A nanobody on the helical face of a TusE/DsrC/DsvC family sulfur relay protein, mutant by mutant

The target is the TusE/DsrC/DsvC family sulfur relay protein from Thermanaerosceptrum fracticalcis, and the sequence used here may be one domain of it. The surface that the binder covers is mostly helical and strongly acidic, with tryptophans and a leucine offering greasy patches among the carboxylates, and an arginine and an asparagine adding polar handles. The binder is a nanobody, a single antibody domain that reaches its target through three loops, CDR1, CDR2 and CDR3. Both chains are numbered straight through from the first residue shown. All the structures, and all the verdicts on binding drawn from them, are computed; none has been measured.

Target sequence: MAMARMDREGYLVDWSEWDEEVAQVLARDEGIEHLTEKHWLVISFIRNYYEDFQQIPSLRKICTHTGLNTLEIYRLFPSGPVRGPCRIAGLSSLSGC

Starting nanobody: QVQLVESGGGLVQAGDSLRLSCAASGRISGGVVIGWFRQALGKEREFVAVIIWLNGKTYYTDSVKGRFTISRDNAKNTVYLQMNSLKPEDTAVYYCARGPYLGLEALPRPEGYDYWGQGTQVTVSS

Predicted complex (target, then binder):
Amino acid sequence: MAMARMDREGYLVDWSEWDEEVAQVLARDEGIEHLTEKHWLVISFIRNYYEDFQQIPSLRKICTHTGLNTLEIYRLFPSGPVRGPCRIAGLSSLSGC
Amino acid sequence: QVQLVESGGGLVQAGDSLRLSCAASGRISGGVVIGWFRQALGKEREFVAVIIWLNGKTYYTDSVKGRFTISRDNAKNTVYLQMNSLKPEDTAVYYCARGPYLGLEALPRPEGYDYWGQGTQVTVSS
Repeated sequence: MAMARMDREGYLVDWSEWDEEVAQVLARDEGIEHLTEKHWLVISFIRNYYEDFQQIPSLRKICTHTGLNTLEIYRLFPSGPVRGPCRIAGLSSLSGC
Repeated sequence: QVQLVESGGGLVQAGDSLRLSCAASGRISGGVVIGWFRQALGKEREFVAVIIWLNGKTYYTDSVKGRFTISRDNAKNTVYLQMNSLKPEDTAVYYCARGPYLGLEALPRPEGYDYWGQGTQVTVSS
């Protein structure tokens, strides 16, 4: 596994270096042992949304698109329902996380 | 809007090769998978092969491993299915499909795919 570059806060430096293996590394750092289908539904939505709009989707948009309610998203991402999956998707505070 | 257009189907004899193409309109993001499904007359649509757009990793149903190869051309937004050593059992309408990456277990499931092509007929005579 090639080492993707992370900044001092643990965010991926180069968006183009992201893949599913990088996502697993970030997930473990977030306390998520295994990314499930529901995790991926949220993560993939955020990545695709950002590629289309250069913005992070709101929690409401995440819930609407995924069909998950806010409690389910909080359970999936312990560090926060937007911040957690945003970081795992390879985005940073500079992207609006 | 994303549109997928398949081409390259036809009538061939057992043992022949065919190459299917799936041209995607619109931009393909790294969080996307593009795959091939097929549906034989009277049967349910079944998974054939998939490519993860970001890293180019590929997965195949067991019955086509070693015979079929999925590949991509990033510049043309096109996915190919090279089908070698064709058998009569491969006769089907072949569909190109696109969806979000939802983990490895979701790759063979049609429910994970949001966009589908019109299909192209492949007929393999014995």

In the starting model, CDR1 sits over target residues Asn48 and Glu51. The binder's Arg27 forms a salt bridge with Glu51, Ser29 hydrogen-bonds to Asn48 and Glu51, and the backbone of Gly30 hydrogen-bonds to Glu51. CDR2 covers the target's Trp18, Asp19 and Glu20: Leu54 rests on the first two, Asn55 hydrogen-bonds to Glu20, and Lys57 pairs with Glu20 and Glu21. CDR3 lies along Glu20, Glu37, Trp40, Leu41 and Ser44. There the binder's Tyr101 packs against Glu20 and Trp40 while its backbone bonds to Ser44, Leu102 covers Trp40 and Leu41, and Arg109 pairs with Glu37.

The first mutant, G30N + K57R + L102Y, touches all three loops at once. It is predicted to impair binding relative to the starting design, which remains the running best. Before the change, Gly30 gives a backbone bond to Glu51, Lys57 pairs with two target acids, and Leu102 covers Trp40 and Leu41. Afterwards the model does not place any of the three new residues reliably. K57R keeps the positive charge, so lost charge is an unlikely cause, but the three mutations cannot be separated here.

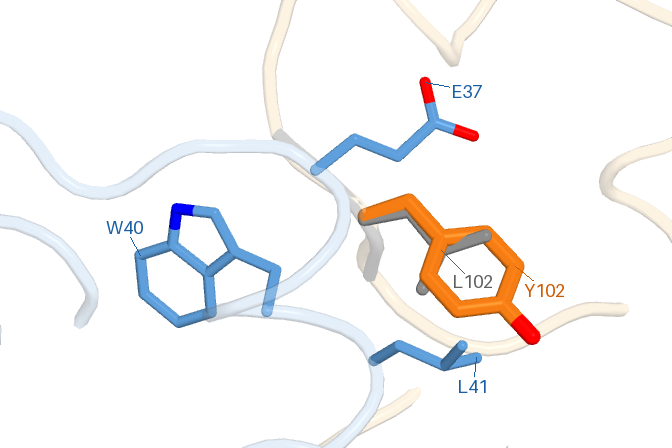
Close-up of L102Y laid onto the earlier design's pose, with the old side chain in gray, the new one in orange and target residues Glu37, Trp40 and Leu41 in blue. These views use one predicted model apiece and draw its polar contacts as dashes; the text counts only contacts that most of the models share.

The next mutant keeps the tyrosine and changes its neighbor: L102Y + G103Q. Computed binding again goes down, and the starting design stays in place. Leu102 had been covering Trp40 and Leu41, while Gly103 only grazed Trp40. Neither replacement gets a dependable position. Tyrosine is bulkier than leucine and glutamine far larger than glycine, so crowding near Trp40 is a plausible reason, though the pair does not show which residue matters more.

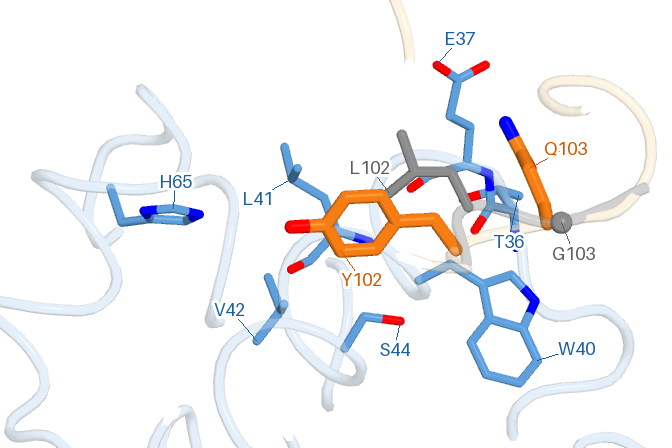
Close-up of L102Y and G103Q laid onto the earlier design's pose, with target residues Thr36, Glu37, Trp40, Leu41, Val42, Ser44 and His65.

S29K + G31R + I52E brings two positive charges to CDR1 and a negative one to CDR2. The modelled interaction gets weaker, and the running best is unchanged. Ser29 had bonded to Asn48 and Glu51, Gly31 had lightly touched Ser44 and Asn48, and Ile52 had made no steady contact. The new side chains have no trustworthy placement. Basic residues ought to suit an acidic surface, so charge alone does not account for the result; the added bulk, or the new acid, may contribute.

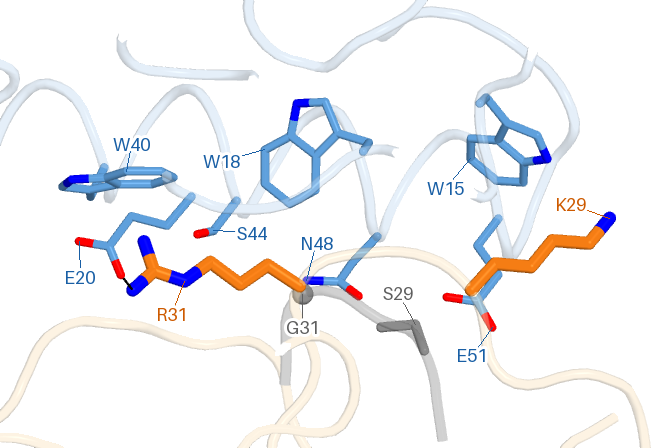
Close-up of S29K and G31R, with target residues Trp15, Trp18, Glu20, Trp40, Ser44, Asn48 and Glu51.

L102V tests the CDR3 leucine by itself, and the mutant is predicted to impair binding. The starting design is still the one to beat. Leu102 covers target residues Trp40 and Leu41; valine is just as greasy but smaller, and the model gives it no settled contacts. The likely reading is that it fills less of the space leucine occupied.

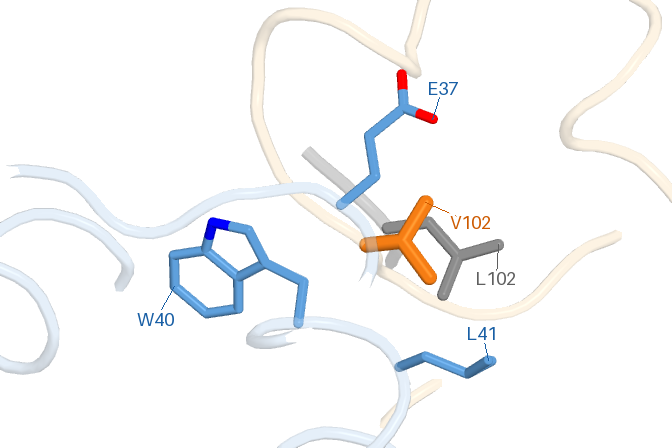
Close-up of L102V, with target residues Glu37, Trp40 and Leu41.

At the same position, L102M swaps leucine for a longer, more flexible hydrophobic side chain. The modelled interface deteriorates here too, so Leu102 is retained. Its contacts with Trp40 and Leu41 are not replaced by any that can be relied on. Since methionine is also nonpolar, the site seems to be selective about side-chain shape as well as greasiness.

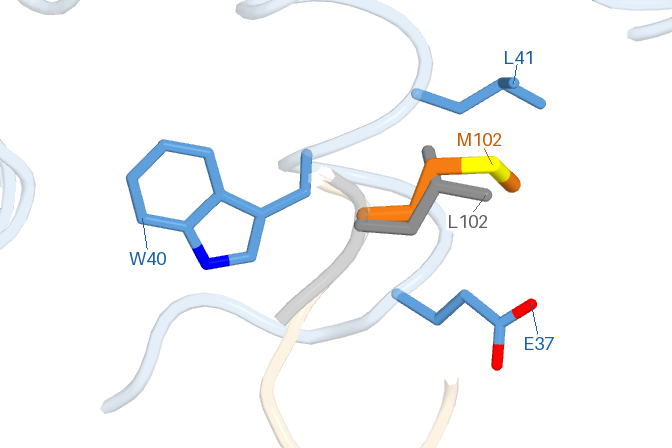
Close-up of L102M laid onto the earlier design's pose, with target residues Glu37, Trp40 and Leu41.

G30S adds a small hydroxyl in CDR1. The mutant is predicted to improve binding by a large margin and becomes the running best. Gly30 had only its backbone bond to Glu51. Ser30 keeps that bond and adds side-chain hydrogen bonds to the target's Arg47 and Glu51. Nearby, Ser29 gives up its hydrogen bond to Asn48 but now packs against that residue, and Ala106 comes to rest on Glu37. A short polar side chain probably suits this spot because it can bond to both charged neighbors without needing much room.

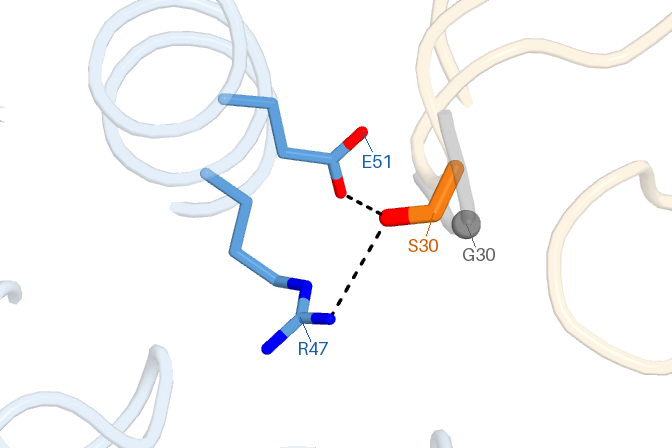
Close-up of G30S, with target residues Arg47 and Glu51.

P100Y, made on the Ser30 design, puts a large aromatic ring in CDR3. Computed binding goes down sharply, and the Ser30 design stands. Pro100 had made only slight contact with Ser44, so little was there to lose, yet the tyrosine has no clear resting place. The contacts do not explain so large a drop; a disturbed loop is one possibility, since proline is unusually rigid.

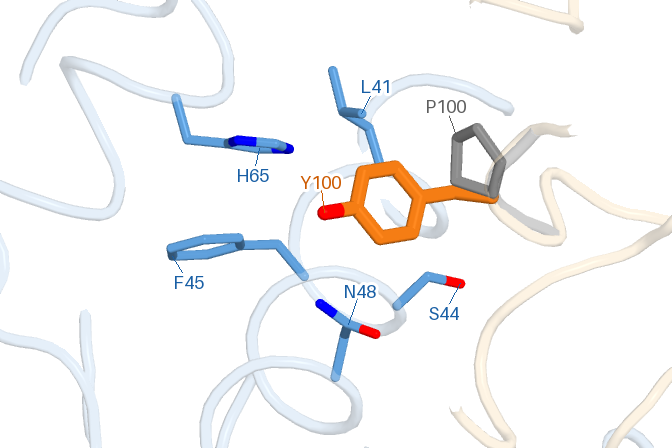
Close-up of P100Y, with target residues Leu41, Ser44, Phe45, Asn48 and His65.

In G31Y + G103F, two glycines become aromatic residues, one in CDR1 and one in CDR3. The modelled interaction gets much weaker, and the mutant is set aside. The backbone of Gly31 had been hydrogen-bonding to Asn48, and Gly103 had skimmed Trp40. Neither ring is placed with confidence. Both mutations add considerable bulk where there was none, which may push the loops off the surface, but the model does not tell their effects apart.

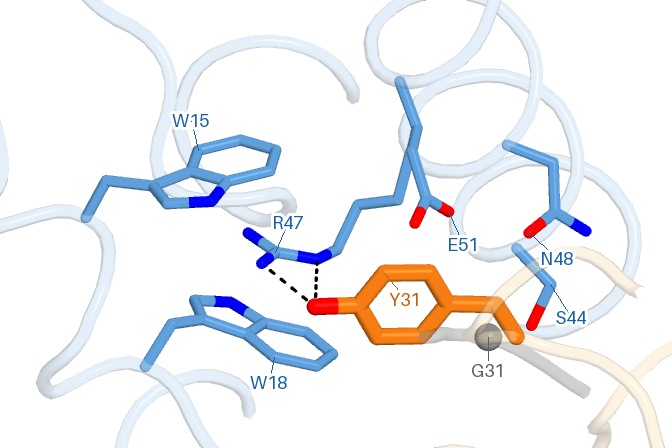
Close-up of G31Y, with target residues Trp15, Trp18, Ser44, Arg47, Asn48 and Glu51.

V32T trades a greasy CDR1 side chain for a polar one of similar size. The mutant is predicted to improve binding greatly, and Thr32 joins Ser30 in the running best. The contacts hardly account for it: both valine and threonine only brush Asn48, and Ser30 even loses its hydrogen bond to Arg47. Threonine's hydroxyl may be more at home beside a polar asparagine, but that remains a guess.

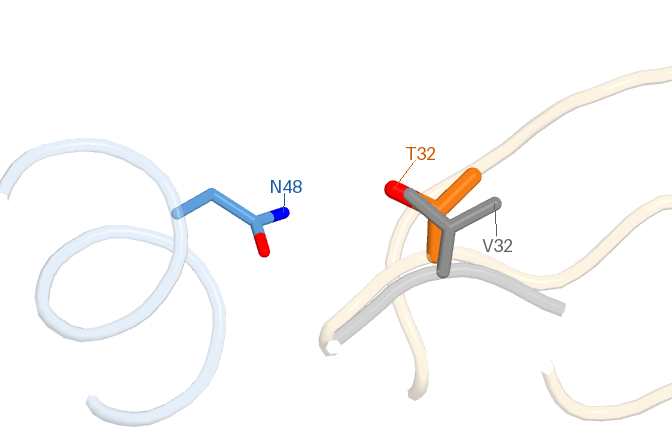
Close-up of V32T, with target residue Asn48.

T32A removes that hydroxyl. The modelled interface deteriorates badly, and Thr32 stays. Alanine still grazes Asn48. Elsewhere Lys57 regains a salt bridge with Glu20 and Leu102 packs on Trp40, while Ser29 loses a hydrogen bond to Asp52. The gains would suggest a better interface, so the contact list does not explain the outcome. It does fit the idea that a polar group is useful here, since the nonpolar valine and alanine both fare worse than threonine.

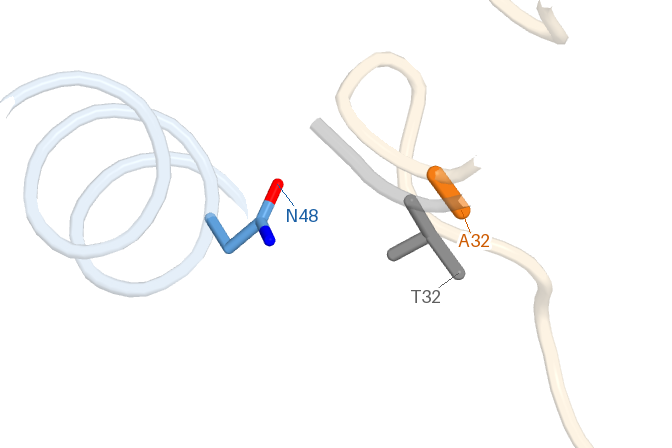
Close-up of T32A, with target residue Asn48.

Y101P turns to the CDR3 tyrosine. Computed binding falls a long way, leaving the running best as it was. In that design Tyr101 hydrogen-bonds to Glu20, packs on Glu20 and Trp40, and bonds through its backbone to Ser44. Proline has no aromatic ring and no backbone N–H, and the model finds no firm position for it. Losing the ring's packing against Trp40 is a reasonable explanation.

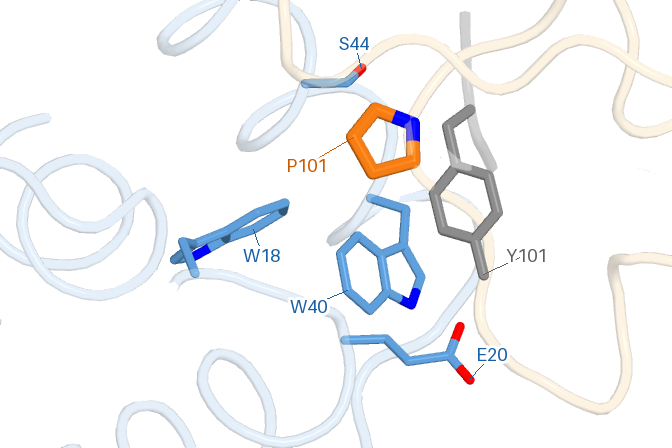
Close-up of Y101P, with target residues Trp18, Glu20, Trp40 and Ser44.

Y101K + G103F places a positive charge at 101 and a ring at 103. This mutant, too, is predicted to impair binding severely, and Tyr101 and Gly103 are kept. A lysine could in principle pair with Glu20, but neither new residue is modelled in a dependable position. Charge may be a poor substitute for an aromatic face against Trp40, although G103F could share the blame.

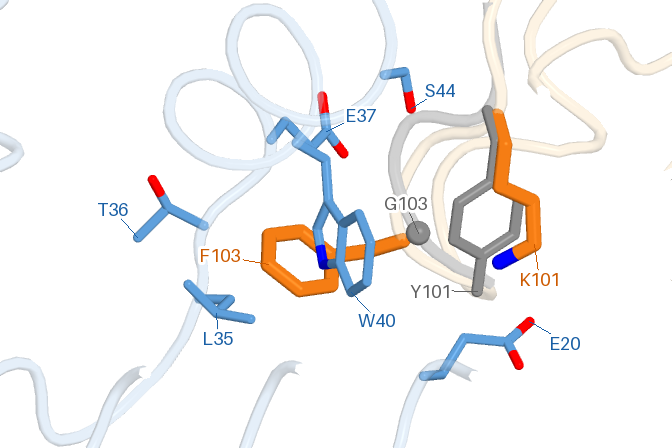
Close-up of Y101K and G103F laid onto the earlier design's pose, with target residues Glu20, Leu35, Thr36, Glu37, Trp40 and Ser44.

Y101F + G103L + A106T keeps a ring at 101 while changing two further CDR3 residues. The modelled interaction becomes far weaker, and the running best holds. Tyr101 had its bonds and packing as before, Gly103 lightly met Trp40, and Ala106 rested on Glu37; no replacement is placed reliably. With the ring preserved, the added bulk at 103 and 106 is a fair suspect, but the mutant cannot settle the point.

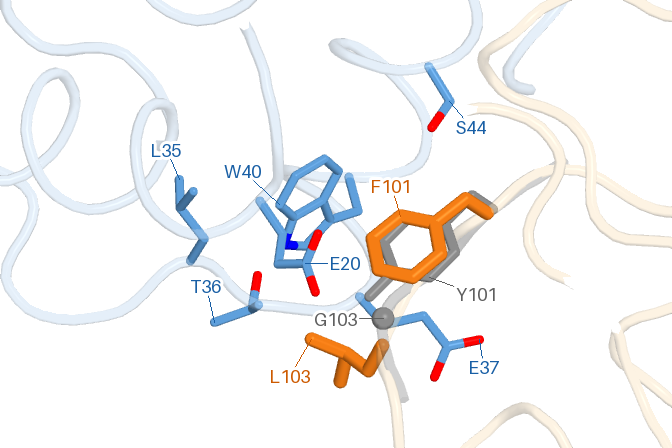
Close-up of Y101F and G103L, with target residues Glu20, Leu35, Thr36, Glu37, Trp40 and Ser44.

L54S + Y101F pairs the same phenylalanine with a smaller, polar residue in CDR2. The mutant is predicted to improve binding, and both mutations enter the running best. Leu54 had packed on Trp18; Ser54 packs on Trp18 and Asp19 and hydrogen-bonds to Glu20. Phe101 gives up tyrosine's hydrogen bond to Glu20 but keeps the packing on Glu20 and Trp40 and the backbone bond to Ser44. Around them, Ser30 regains its bond to Arg47, Asn55 bonds to Asp19, and Ser29 packs on Glu51 while losing its bond to Asp52. A small hydroxyl plausibly suits this acidic corner better than leucine, though the gain belongs to the pair.

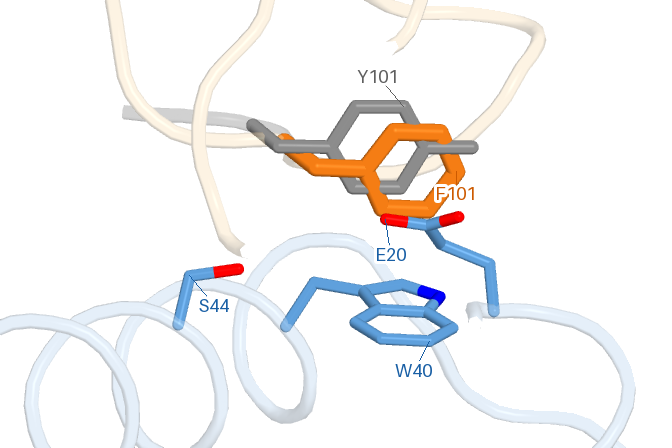
Close-up of Y101F, with target residues Glu20, Trp40 and Ser44.

L102M returns, now on the improved background. Computed binding goes down once more, and Leu102 remains. Leucine packs on Leu41, whereas methionine shifts to Glu37. Thr32 gains a hydrogen bond to Asn48, but this does not rescue the mutant. Exchanging a greasy partner for a charged one is a sensible reason for the loss.

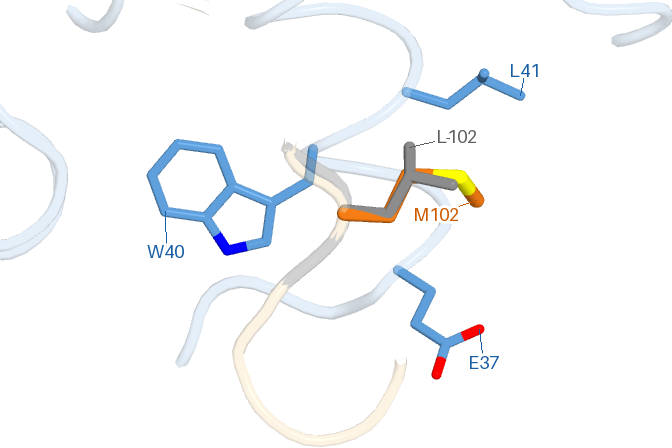
Close-up of L102M, with target residues Glu37, Trp40 and Leu41.

F101V takes the ring away from 101. The modelled interface deteriorates, and Phe101 is kept. The listed contacts are identical: packing on Glu20 and Trp40, and the backbone bond to Ser44. What differs is the side chain itself, and valine probably covers Trp40 less well than a flat aromatic ring.

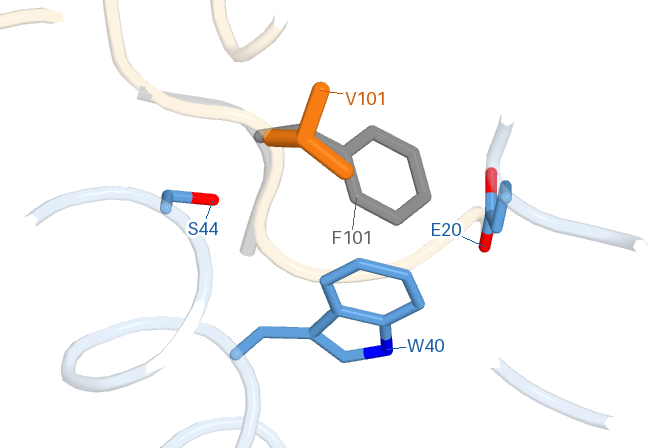
Close-up of F101V, with target residues Glu20, Trp40 and Ser44.

S54Q + L102Q installs a longer polar side chain at each of two sites. The mutant is predicted to impair binding heavily, so Ser54 and Leu102 stay. Gln54 bonds to the backbone of Trp18 and to Arg47 and still packs on Trp18, but contact with Asp19 and Glu20 is gone. Gln102 still lies on Leu41. Lys57 pairs with Glu20 and Ala106 packs on Glu37, while Ser29 loses its packing on Glu51, Ser30 its bond to Arg47, and Asn55 its bond to Asp19. A polar glutamine against greasy Leu41 is one likely cost; the share due to each mutation is unknown.

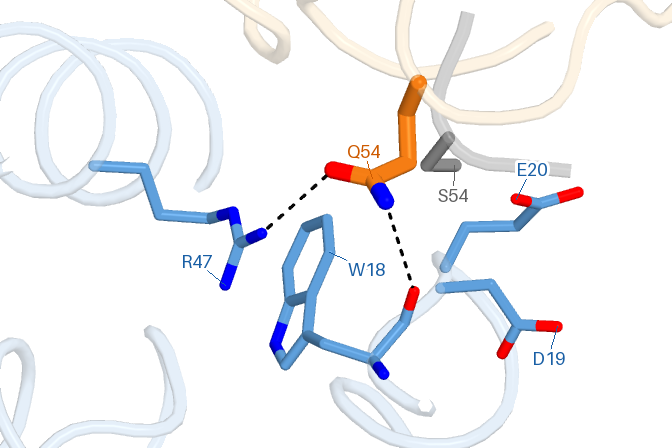
Close-up of S54Q, with target residues Trp18, Asp19, Glu20 and Arg47.

N55D + P100Y + L104P combines a new acid in CDR2 with two changes in CDR3. It is predicted to improve binding, and all three mutations are carried into the running best. Tyr100 now packs on Leu41, Ser44, Phe45 and Asn48, where proline had barely met Ser44. Pro104 packs on Glu20, where leucine had no steady contact, and Thr32 gains a hydrogen bond to Asn48. There are costs: Asp55 sits near Asp19, a like charge, in place of a hydrogen bond; Ser54 loses its contacts with Asp19 and Glu20; and Lys57 loses its salt bridge with Glu21. The broad new contact of Tyr100 may outweigh these, but no mutant separates the three.

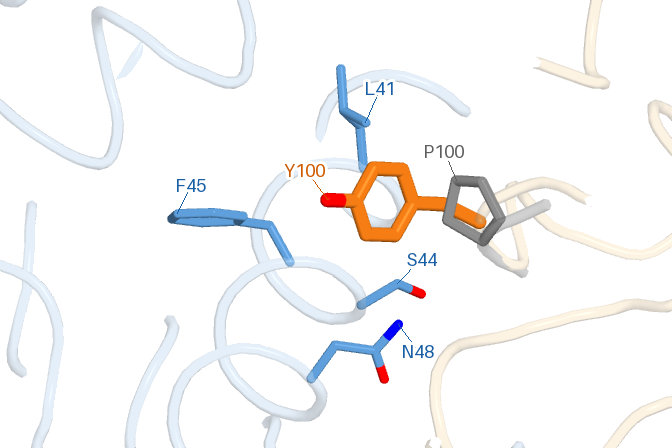
Close-up of P100Y, with target residues Leu41, Ser44, Phe45 and Asn48.

That running best is the overall best. It differs from the starting nanobody by G30S + V32T + L54S + N55D + P100Y + Y101F + L104P, and its predicted binding is far better.

Final nanobody: QVQLVESGGGLVQAGDSLRLSCAASGRISSGTVIGWFRQALGKEREFVAVIIWSDGKTYYTDSVKGRFTISRDNAKNTVYLQMNSLKPEDTAVYYCARGYFLGPEALPRPEGYDYWGQGTQVTVSS

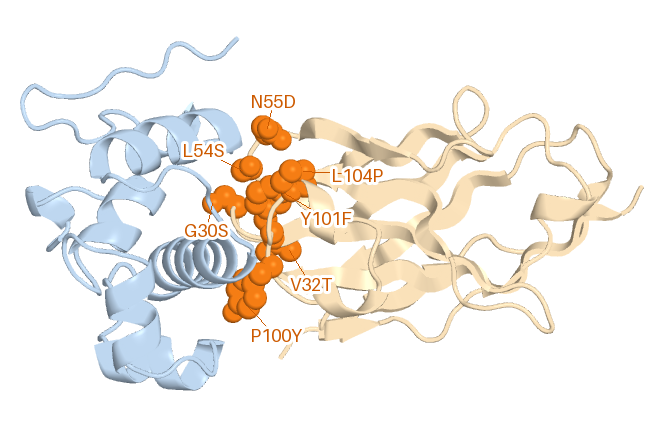
The whole final complex, with the target in pale blue, the binder in pale orange and the side chains that differ from the start as orange spheres.

What this target wants, as far as the predictions go, is a close fit of small polar groups in CDR1 and of greasy and aromatic ones in CDR3. In CDR1 they favor serine at 30, beside the target's Arg47 and Glu51, and threonine at 32, beside Asn48, where valine and alanine both do worse. Arg27 keeps its salt bridge with Glu51 in the final model. Gly31 supplies a backbone bond to Asn48, and the mutants with larger residues there all fare worse, though always alongside other mutations.

In CDR3, position 101 calls for an aromatic ring against Trp40: proline and valine lose out, and so does lysine in a double mutant. Phenylalanine appears in the final design, but was never tested alone. Position 102 calls for leucine over Leu41; valine and methionine are each worse alone, and tyrosine and glutamine are worse in combinations. Gly103 is best left small, with the caution that it was never changed by itself. Arg109 holds a salt bridge with Glu37 throughout the accepted designs.

Some lessons are conditional. Tyrosine at 100 is strongly unfavorable alone on an earlier background, yet belongs to a successful triple mutant later, so it seems to depend on its surroundings. Serine at 54 looks suitable beside Trp18, but it arrived with Y101F. Asp55 is better seen as tolerated than recommended, because an acid near Asp19 is expected to repel. The predictions favor avoiding bulk at the CDR1 and CDR3 glycines, polar side chains over Leu41, and the loss of the ring that covers Trp40.